# Reading an antibody interface on a SnoaL-like domain

The starting design is an antibody Fv set against a SnoaL-like domain-containing protein from Streptosporangiales. All structures and outcomes here come from computational prediction and may not match real binding.

Target: MKEHMMSREVAKEPRDLSRLFFERVNAGDVGGVVELFEPDAVSRFPDGTLAVGHDQLRAAFEELVASGVEFSAVDDRPSLVNGDLAMTSRHLPIGDVPVEVARRQADGSWRWVLDWANVLTS

Starting design: VH: EVQLVESGGGLVKPGGSLRLSCAASGFTFSLSRMSWVRQTPEKRLEWVATITADGSDIYFPDSVQGRFTISRDNAKNSLYLQMNSLRAEDTAVYYCARIFYYGSILFIQSWGQGTTVTVSS VL: DIVMTQTPLSLSVTPGQPASISCKSSQSLVQSNGVTNLNWYLQKPGQSPQLLIYLVSKRLSGVPDRFSGSGSGTDFTLKISRVEAEDVGVYYCLQMTLESETFGGGTKVEIK

Predicted structure:
Amino acid sequence: MKEHMMSREVAKEPRDLSRLFFERVNAGDVGGVVELFEPDAVSRFPDGTLAVGHDQLRAAFEELVASGVEFSAVDDRPSLVNGDLAMTSRHLPIGDVPVEVARRQADGSWRWVLDWANVLTS
Amino acid sequence: EVQLVESGGGLVKPGGSLRLSCAASGFTFSLSRMSWVRQTPEKRLEWVATITADGSDIYFPDSVQGRFTISRDNAKNSLYLQMNSLRAEDTAVYYCARIFYYGSILFIQSWGQGTTVTVSS
Amino acid sequence: DIVMTQTPLSLSVTPGQPASISCKSSQSLVQSNGVTNLNWYLQKPGQSPQLLIYLVSKRLSGVPDRFSGSGSGTDFTLKISRVEAEDVGVYYCLQMTLESETFGGGTKVEIK
């Protein structure tokens, strides 16, 4: 219990965010998934619905984890970095192309602030 | 625990109307795409209607188009099916169905226990 | 409208023997984005249907590995490598798009 609470990895680089996301979704760690996002982050899901802030993100990721779907990790495309902002993206095996904006935190870690889960759909 | 509880089924004469309800709990209803699916006495499964999470889009097969209406009330965690101009072939067990939709993946994730509609003279 | 045809209509299987169920669609299920949402369900006696396989071949978490799905385009197969008593029920394939859902006619699996 103590070690679990103290041992959660932070994203040291922007590309760590997607790896941690899929690992934590597959492990059922909803709290750990939500921690990859800033408290006021906005996510646009594939069906066009928005999740604004941690409470709505938690509800959405609870649904994703409960679904029984497992995700394969993929390597990110090279991040586009400007100061404390980064743009992250990858081509998922199922054809989706998520695009996100990440921000550097005071401790040097990165968190997502904007998430467009599939830019190939409106 | 996820629960989908249908109600409003019964016996109705051809040409009549019924309104079905589905009470949802154990998940975030307002984020879920929902469908109605029916099972005929011959055990065939037939899709009846779909509504998006925010209610912005609605879809029907030709067999019920113009006769059935689907709606939802996200504040009450409730899904509805209004069935008008009922026919004998609409006799079935009607299921409320929760749809998983994420990353181009689509499947029926959860089913209720169903409510029986019988259309008979 | 898409028509989904399942064969056989029923199977009587000795426990431990394999079973194979075919599902054919009247047109290709490959969507414009390359995805095929072809799913397999089992309805056990007295229960609502439960998902076994999604995206043609992916097992839902908790589904035994004796279940496998395969196929592409218009032809799809569910295989059970060794049928157990708990596998009894009616199996359905389901194709889905954002605008429609079409089930196969069902295959009843019984133990001899």

Binder residues are labelled HC (heavy chain) or LC (light chain), and unlabelled residues belong to the target. Numbering runs sequentially along each chain.

CDR-H3 makes most of the starting contacts. HC F100, HC Y102 and HC F107 cover a nonpolar patch formed by L64, V69 and F71, while HC Y101 lies against P46 and D47. HC R98 forms a salt bridge with E63, on a helix that CDR-H1 also touches. The light chain meets the loop at G68 and V69.

## CDR-H3 and its neighbours

The first candidate is HC Y101->D / HC G103->W / HC S104->N / LC L60->N. HC Y101 packs on P46 and D47 and hydrogen-bonds to the P46 backbone, and HC G103 grazes P46 and D96. HC S104 hydrogen-bonds to D96, and LC L60 rests on G68.

This is a far poorer predicted binder, with no reliable placement on the target. An aspartate near D47 could be repelled, and tryptophan may crowd the loop, but the causes cannot be separated.

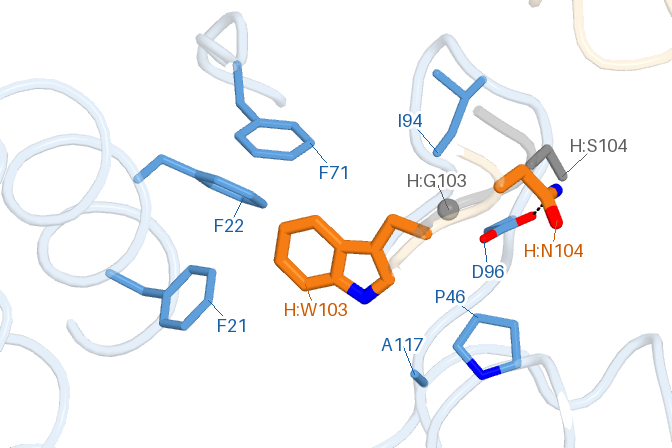
HC G103->W and HC S104->N near P46, F71, I94 and D96, with old side chains gray, new ones orange and target residues blue. These views use one predicted model apiece and draw its polar contacts as dashes; the text goes by what most predictions agree on, which may be fewer bonds.

HC Y102->R / HC F107->Y changes the rings that sit on L64 and F71, and on V69, respectively. The result is a large predicted loss, again without a dependable pose. Burying arginine's charge in a nonpolar patch is a plausible cause, though the added tyrosine hydroxyl may contribute.

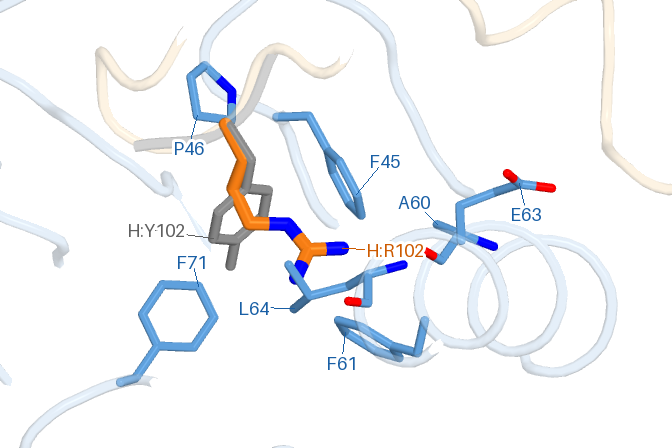
HC Y102->R near F45, L64 and F71, with the variant laid onto the earlier design's pose.

HC S32->F / HC G103->E enlarges two small residues, the serine only brushing E63 and the glycine P46 and D96. The candidate ranks far better and becomes the running best.

HC F32 packs on E63, and HC E103 lies against F71 and L92, despite the like charge of D96 nearby. HC R33 gains a salt bridge with D47 and HC T52 packs there too, while HC T28 loses its backbone hydrogen bond to E63. Both new side chains probably fill unused space.

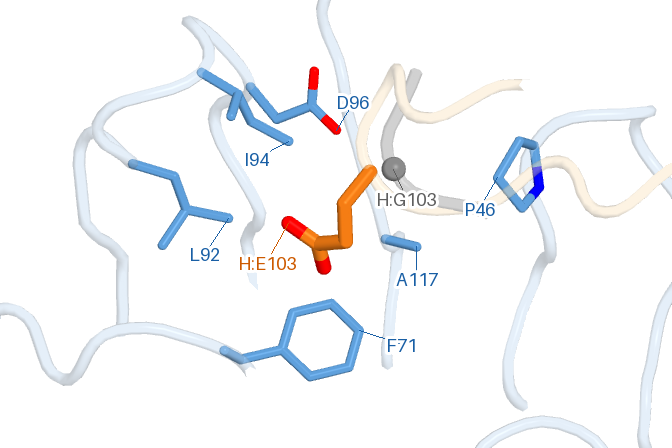
HC G103->E among P46, F71, L92, I94 and D96.

Next comes HC Y101->L / LC L60->I, where the tyrosine covers P46 and D47 and the leucine touches G68. Predicted binding is essentially unchanged, so neither mutation is kept. HC L101 retains the same packing partners, and LC I60 extends to S67 and V69, but other contacts with D47 drop away. Both sites seem to tolerate these aliphatic replacements.

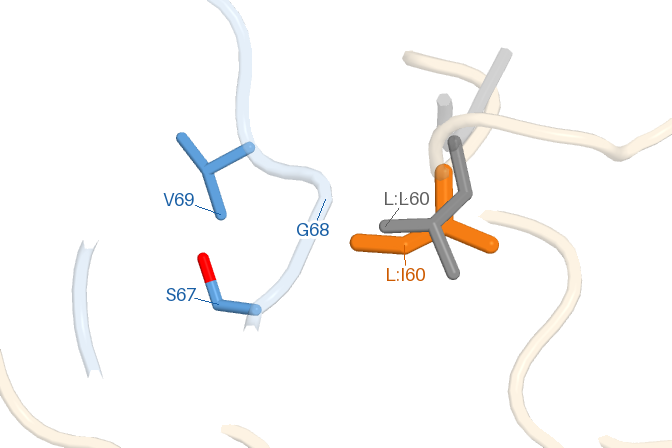
LC L60->I beside S67, G68 and V69.

HC F32->M / HC I99->V / HC E103->G / LC N37->Y alters the residue on E63 and the one on F71 and L92. HC I99 and LC N37 have no lasting target contact. This candidate is expected to be a weaker binder.

Methionine still packs on E63, but glycine gives up F71 and L92, and the HC R33 salt bridge with D47 disappears. The other two positions remain out of contact. This suggests that the glutamate is useful, without isolating its effect.

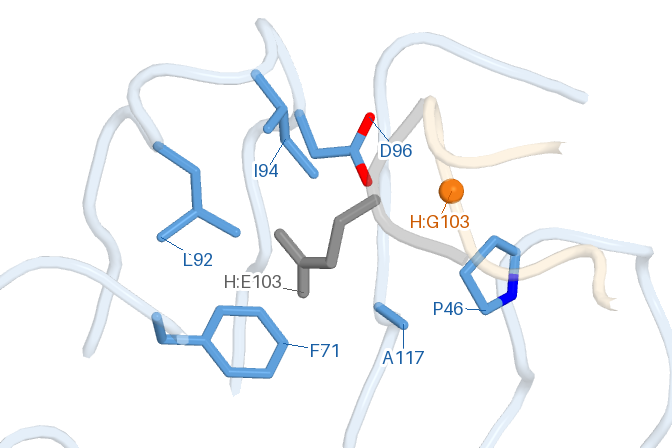
HC E103->G near F71, L92 and D96.

In HC F32->Q / HC Y101->L, the rings being replaced lie on E63 and on P46 and D47. The design ranks worse. Glutamine hardly reaches E63, while leucine keeps its packing. Since HC Y101->L appeared earlier in a neutral candidate, losing the ring at HC 32 is the likelier cause.

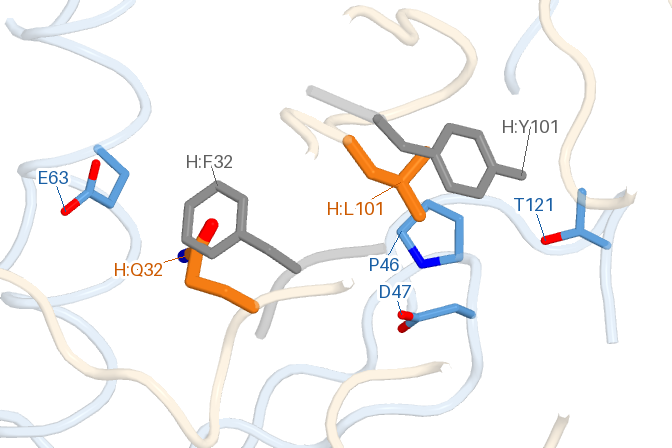
HC Y101->L and HC F32->Q with P46, D47 and E63.

## CDR-H1 and the G68–E70 loop

HC F27->L / HC S30->E / LC Y54->F / LC L60->Y changes both chains. HC F27 skims E63 and HC S30 skims T49. LC Y54 packs on V69 and hydrogen-bonds to the E70 backbone, and LC L60 sits on G68.

The outcome is a predicted loss. LC F54 keeps V69 but has no hydroxyl to offer E70. LC Y60 packs on S67 instead of G68, and the backbone hydrogen bond between LC S61 and G68 goes. Because the heavy-chain replacements make little or no contact, a looser hold on this loop is the likely explanation.

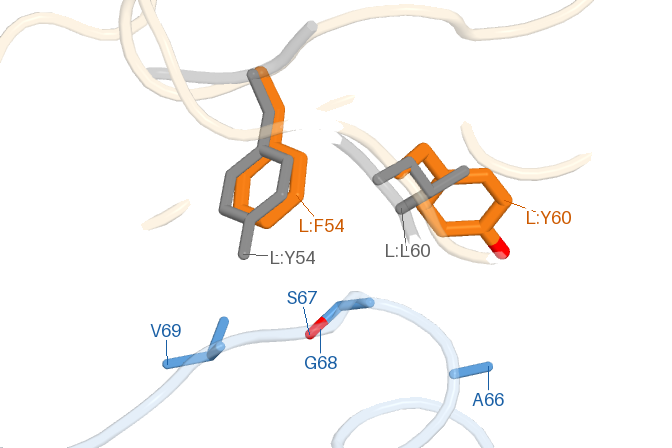
LC Y54->F and LC L60->Y near S67, G68 and V69, with the old binder laid onto the new pose.

HC F27->N / HC F107->G removes one ring that grazes E63 and another that packs on V69. It ranks about level with the running best and is not carried forward. HC N27 brushes A59, the glycine makes no steady contact, and HC T28 gains contacts with A59 and E63. Neither ring appears essential, although those gains could mask a cost.

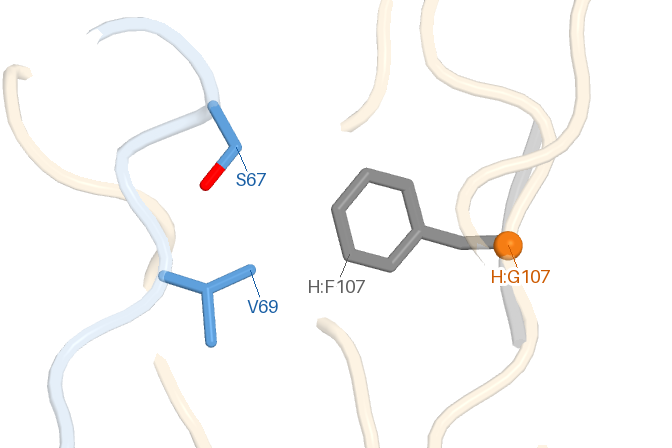
HC F107->G beside S67 and V69.

Now consider HC G26->L / HC F107->L / LC V35->G / LC Y54->L. HC G26 is at the edge of E63, and LC V35 packs on I94. HC F107 and LC Y54 share V69, the tyrosine also bonding to E70. The candidate is expected to bind far more weakly.

The heavy-chain leucines make no steady contact, and LC G35 only grazes I94. LC L54 keeps V69 but loses E70. HC F100 also leaves V69, HC Y102 leaves F71, and LC S61 loses its bond to G68. Since even glycine was tolerated at HC 107, the other mutations are more suspect.

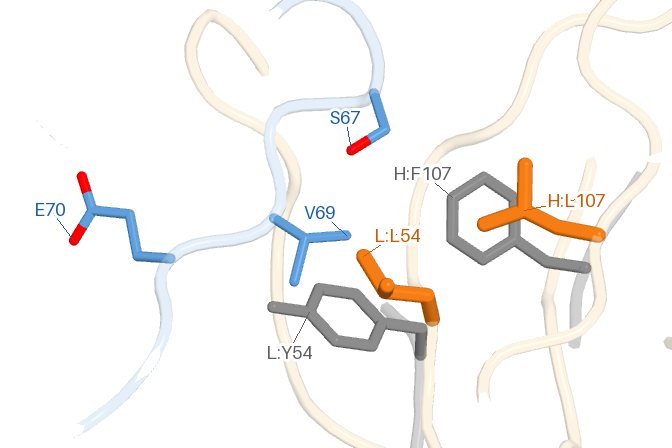
LC Y54->L and HC F107->L around S67, V69 and E70.

HC S30->W / HC I99->V replaces a serine that scarcely reaches T49 and an isoleucine with no steady target contact. This is a better predicted binder, and it becomes the running best.

The tryptophan spreads across T49, L50, A51 and Q56, while HC T28 and HC L31 add contacts with E63. HC V99 stays off the target. The broad indole ring covering a nearly unused strand probably explains the gain, though an indirect effect of the valine remains possible.

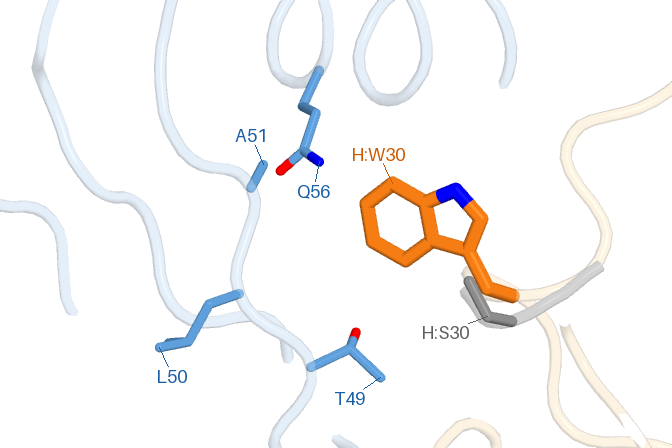
HC S30->W with T49, L50, A51 and Q56.

## Around P46, D47 and the nonpolar patch

HC Y101->Q / HC F107->L exchanges the ring on P46 and D47 and the ring on V69. A large predicted loss follows. Both replacements make only glancing contact, and D47 loses its salt bridge with HC R33 and its packing with HC T52.

HC 101 seems to need nonpolar bulk. Leucine preserved the packing there, whereas glutamine and aspartate both appear in much poorer predicted binders.

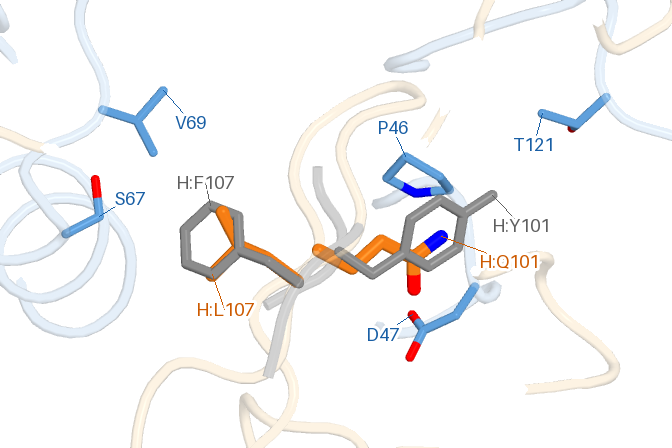
HC Y101->Q and HC F107->L with P46, D47, S67 and V69.

With HC F27->Y / HC T52->P, the old residues brush E63 and pack on D47, respectively. The ranking hardly moves, and the running best stands. Each replacement repeats its predecessor's contact, which may be why so little changes, even though HC D54 adds packing on D47 and G48.

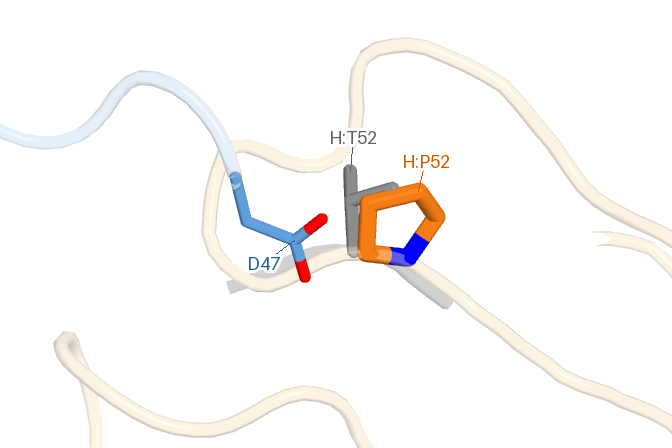
HC T52->P next to D47.

The next candidate is HC Y102->F / HC F107->L / LC N33->V / LC L60->I. HC Y102 sits among F45, P46, L64 and F71, and HC F107 packs on V69. LC N33 skims I94 through D96, and LC L60 touches G68. The design is expected to be a stronger binder, and all four mutations enter the running best.

HC F102 keeps the tyrosine's partners and adds F21, while LC I60 covers both G68 and V69. HC L107 only brushes V69, and LC V33 only brushes P93. HC W30 and HC D54 gain backbone hydrogen bonds to T49 and D47, respectively, though HC S104 loses its bond to D96. Dropping a hydroxyl in such a nonpolar pocket may help, but no mutation is tested alone.

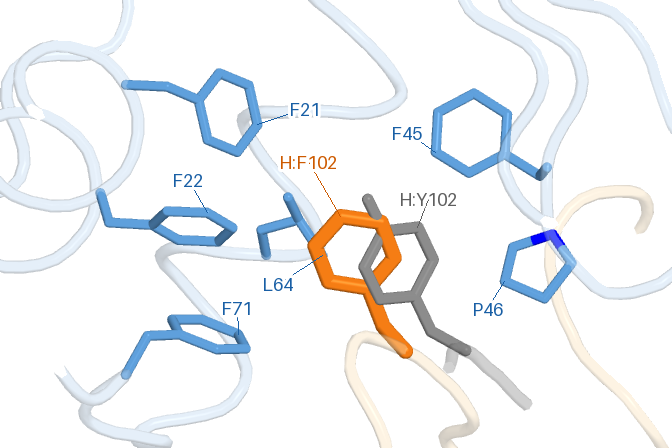
HC Y102->F among F21, F22, F45, P46, L64 and F71.

## The helix at E63 and the loops beyond it

HC L31->R / LC Y54->A changes a leucine packed on F45, A60 and E63, along with the tyrosine that holds V69 and E70. It ranks far worse.

The arginine keeps A60 and hydrogen-bonds to the Q56 backbone but leaves F45 and E63, and the alanine loses steady contact altogether. The salt bridge between HC R98 and E63 also breaks. Nonpolar packing is lost on both chains, so either mutation could be responsible.

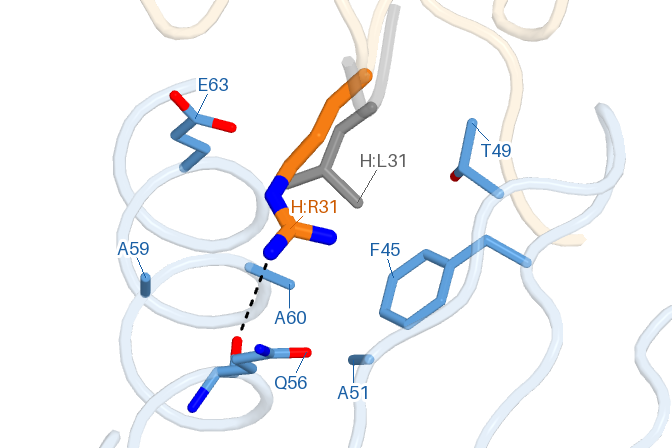
HC L31->R near F45, Q56, A60 and E63.

HC F27->Y / HC F100->Y adds a hydroxyl to a ring that grazes E63 and to one packed on L64, S67, V69 and F71. The result is a poorer predicted binder. HC Y27 still only grazes E63, while HC Y100 loses F71. HC F27->Y was part of a neutral candidate earlier, so the likelier problem is the hydroxyl in the nonpolar patch.

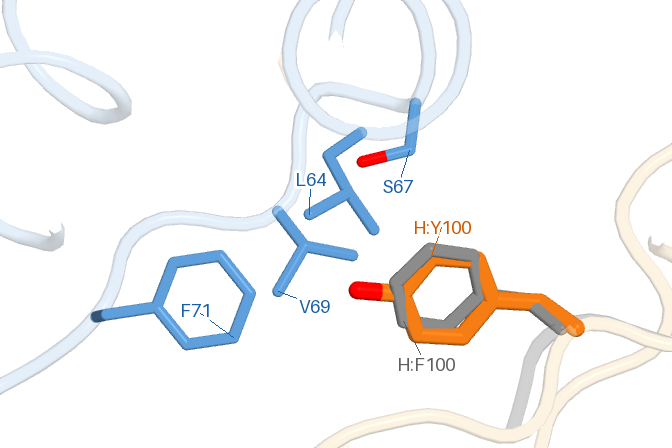
HC F100->Y with L64, S67, V69 and F71.

In HC F102->L / HC S104->T / LC S32->N / LC I60->A, the phenylalanine starts in the pocket lined by F21 and F45, and the isoleucine on G68 and V69. HC S104 and LC S32 hydrogen-bond to the backbones of I94 and P93, respectively. This candidate brings a predicted loss.

Leucine keeps P46, L64 and F71 but no longer reaches F21 or F45. HC T104 packs on P93, yet both serine hydrogen bonds are gone. LC A60 falls out of contact, and LC S61 lets go of G68. The cost is probably shared among these changes.

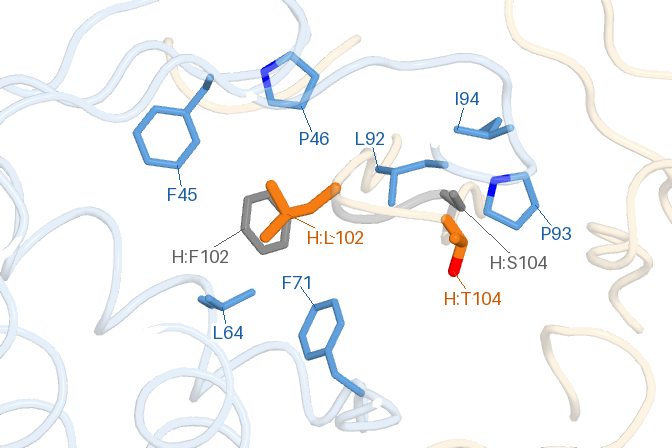
HC F102->L and HC S104->T near F45, L64, F71, P93 and I94.

## What the target asks of a binder

The best design overall carries HC S30->W / HC S32->F / HC I99->V / HC Y102->F / HC G103->E / HC F107->L / LC N33->V / LC L60->I. It is a far better predicted binder than the start, with a confidently modelled interface.

Final design: VH: EVQLVESGGGLVKPGGSLRLSCAASGFTFWLFRMSWVRQTPEKRLEWVATITADGSDIYFPDSVQGRFTISRDNAKNSLYLQMNSLRAEDTAVYYCARVFYFESILLIQSWGQGTTVTVSS VL: DIVMTQTPLSLSVTPGQPASISCKSSQSLVQSVGVTNLNWYLQKPGQSPQLLIYLVSKRISGVPDRFSGSGSGTDFTLKISRVEAEDVGVYYCLQMTLESETFGGGTKVEIK

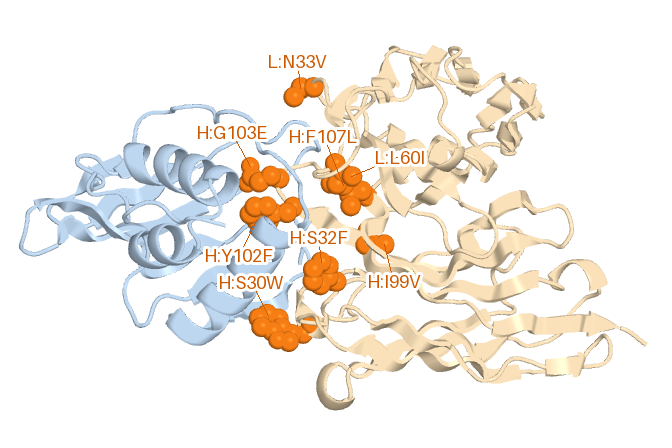
The whole final complex, with the target pale blue, the binder pale orange and side chains that differ from the start as orange spheres.

The predictions favor phenylalanines at HC 100 and HC 102 to fill the nonpolar surface around F21, F45, L64, V69 and F71. Beside them, they favor nonpolar bulk at HC 101 and glutamate at HC 103, which in the final model packs on F22, F71 and L92 and forms a salt bridge with R90.

In CDR-H1, the favored arrangement is tryptophan at HC 30 over the T49–A51 strand, with leucine at HC 31 and phenylalanine at HC 32 against the helix. HC R33 and HC R98 meet the acidic D47 and E63, though neither arginine is itself varied. On the light chain, the predictions favor tyrosine at LC 54, whose ring covers V69 while its hydroxyl reaches E70, and a branched aliphatic residue at LC 60. Serines at HC 104 and LC 32 suit the exposed backbone of I94 and P93.

HC 27 and HC 107 appear comparatively forgiving. The predictions argue against added polarity or charge at HC 31 and HC 100–102, smaller side chains at HC 32, HC 102 or HC 103, and replacing LC Y54. Because every candidate combines mutations, each of these single-position preferences remains an inference.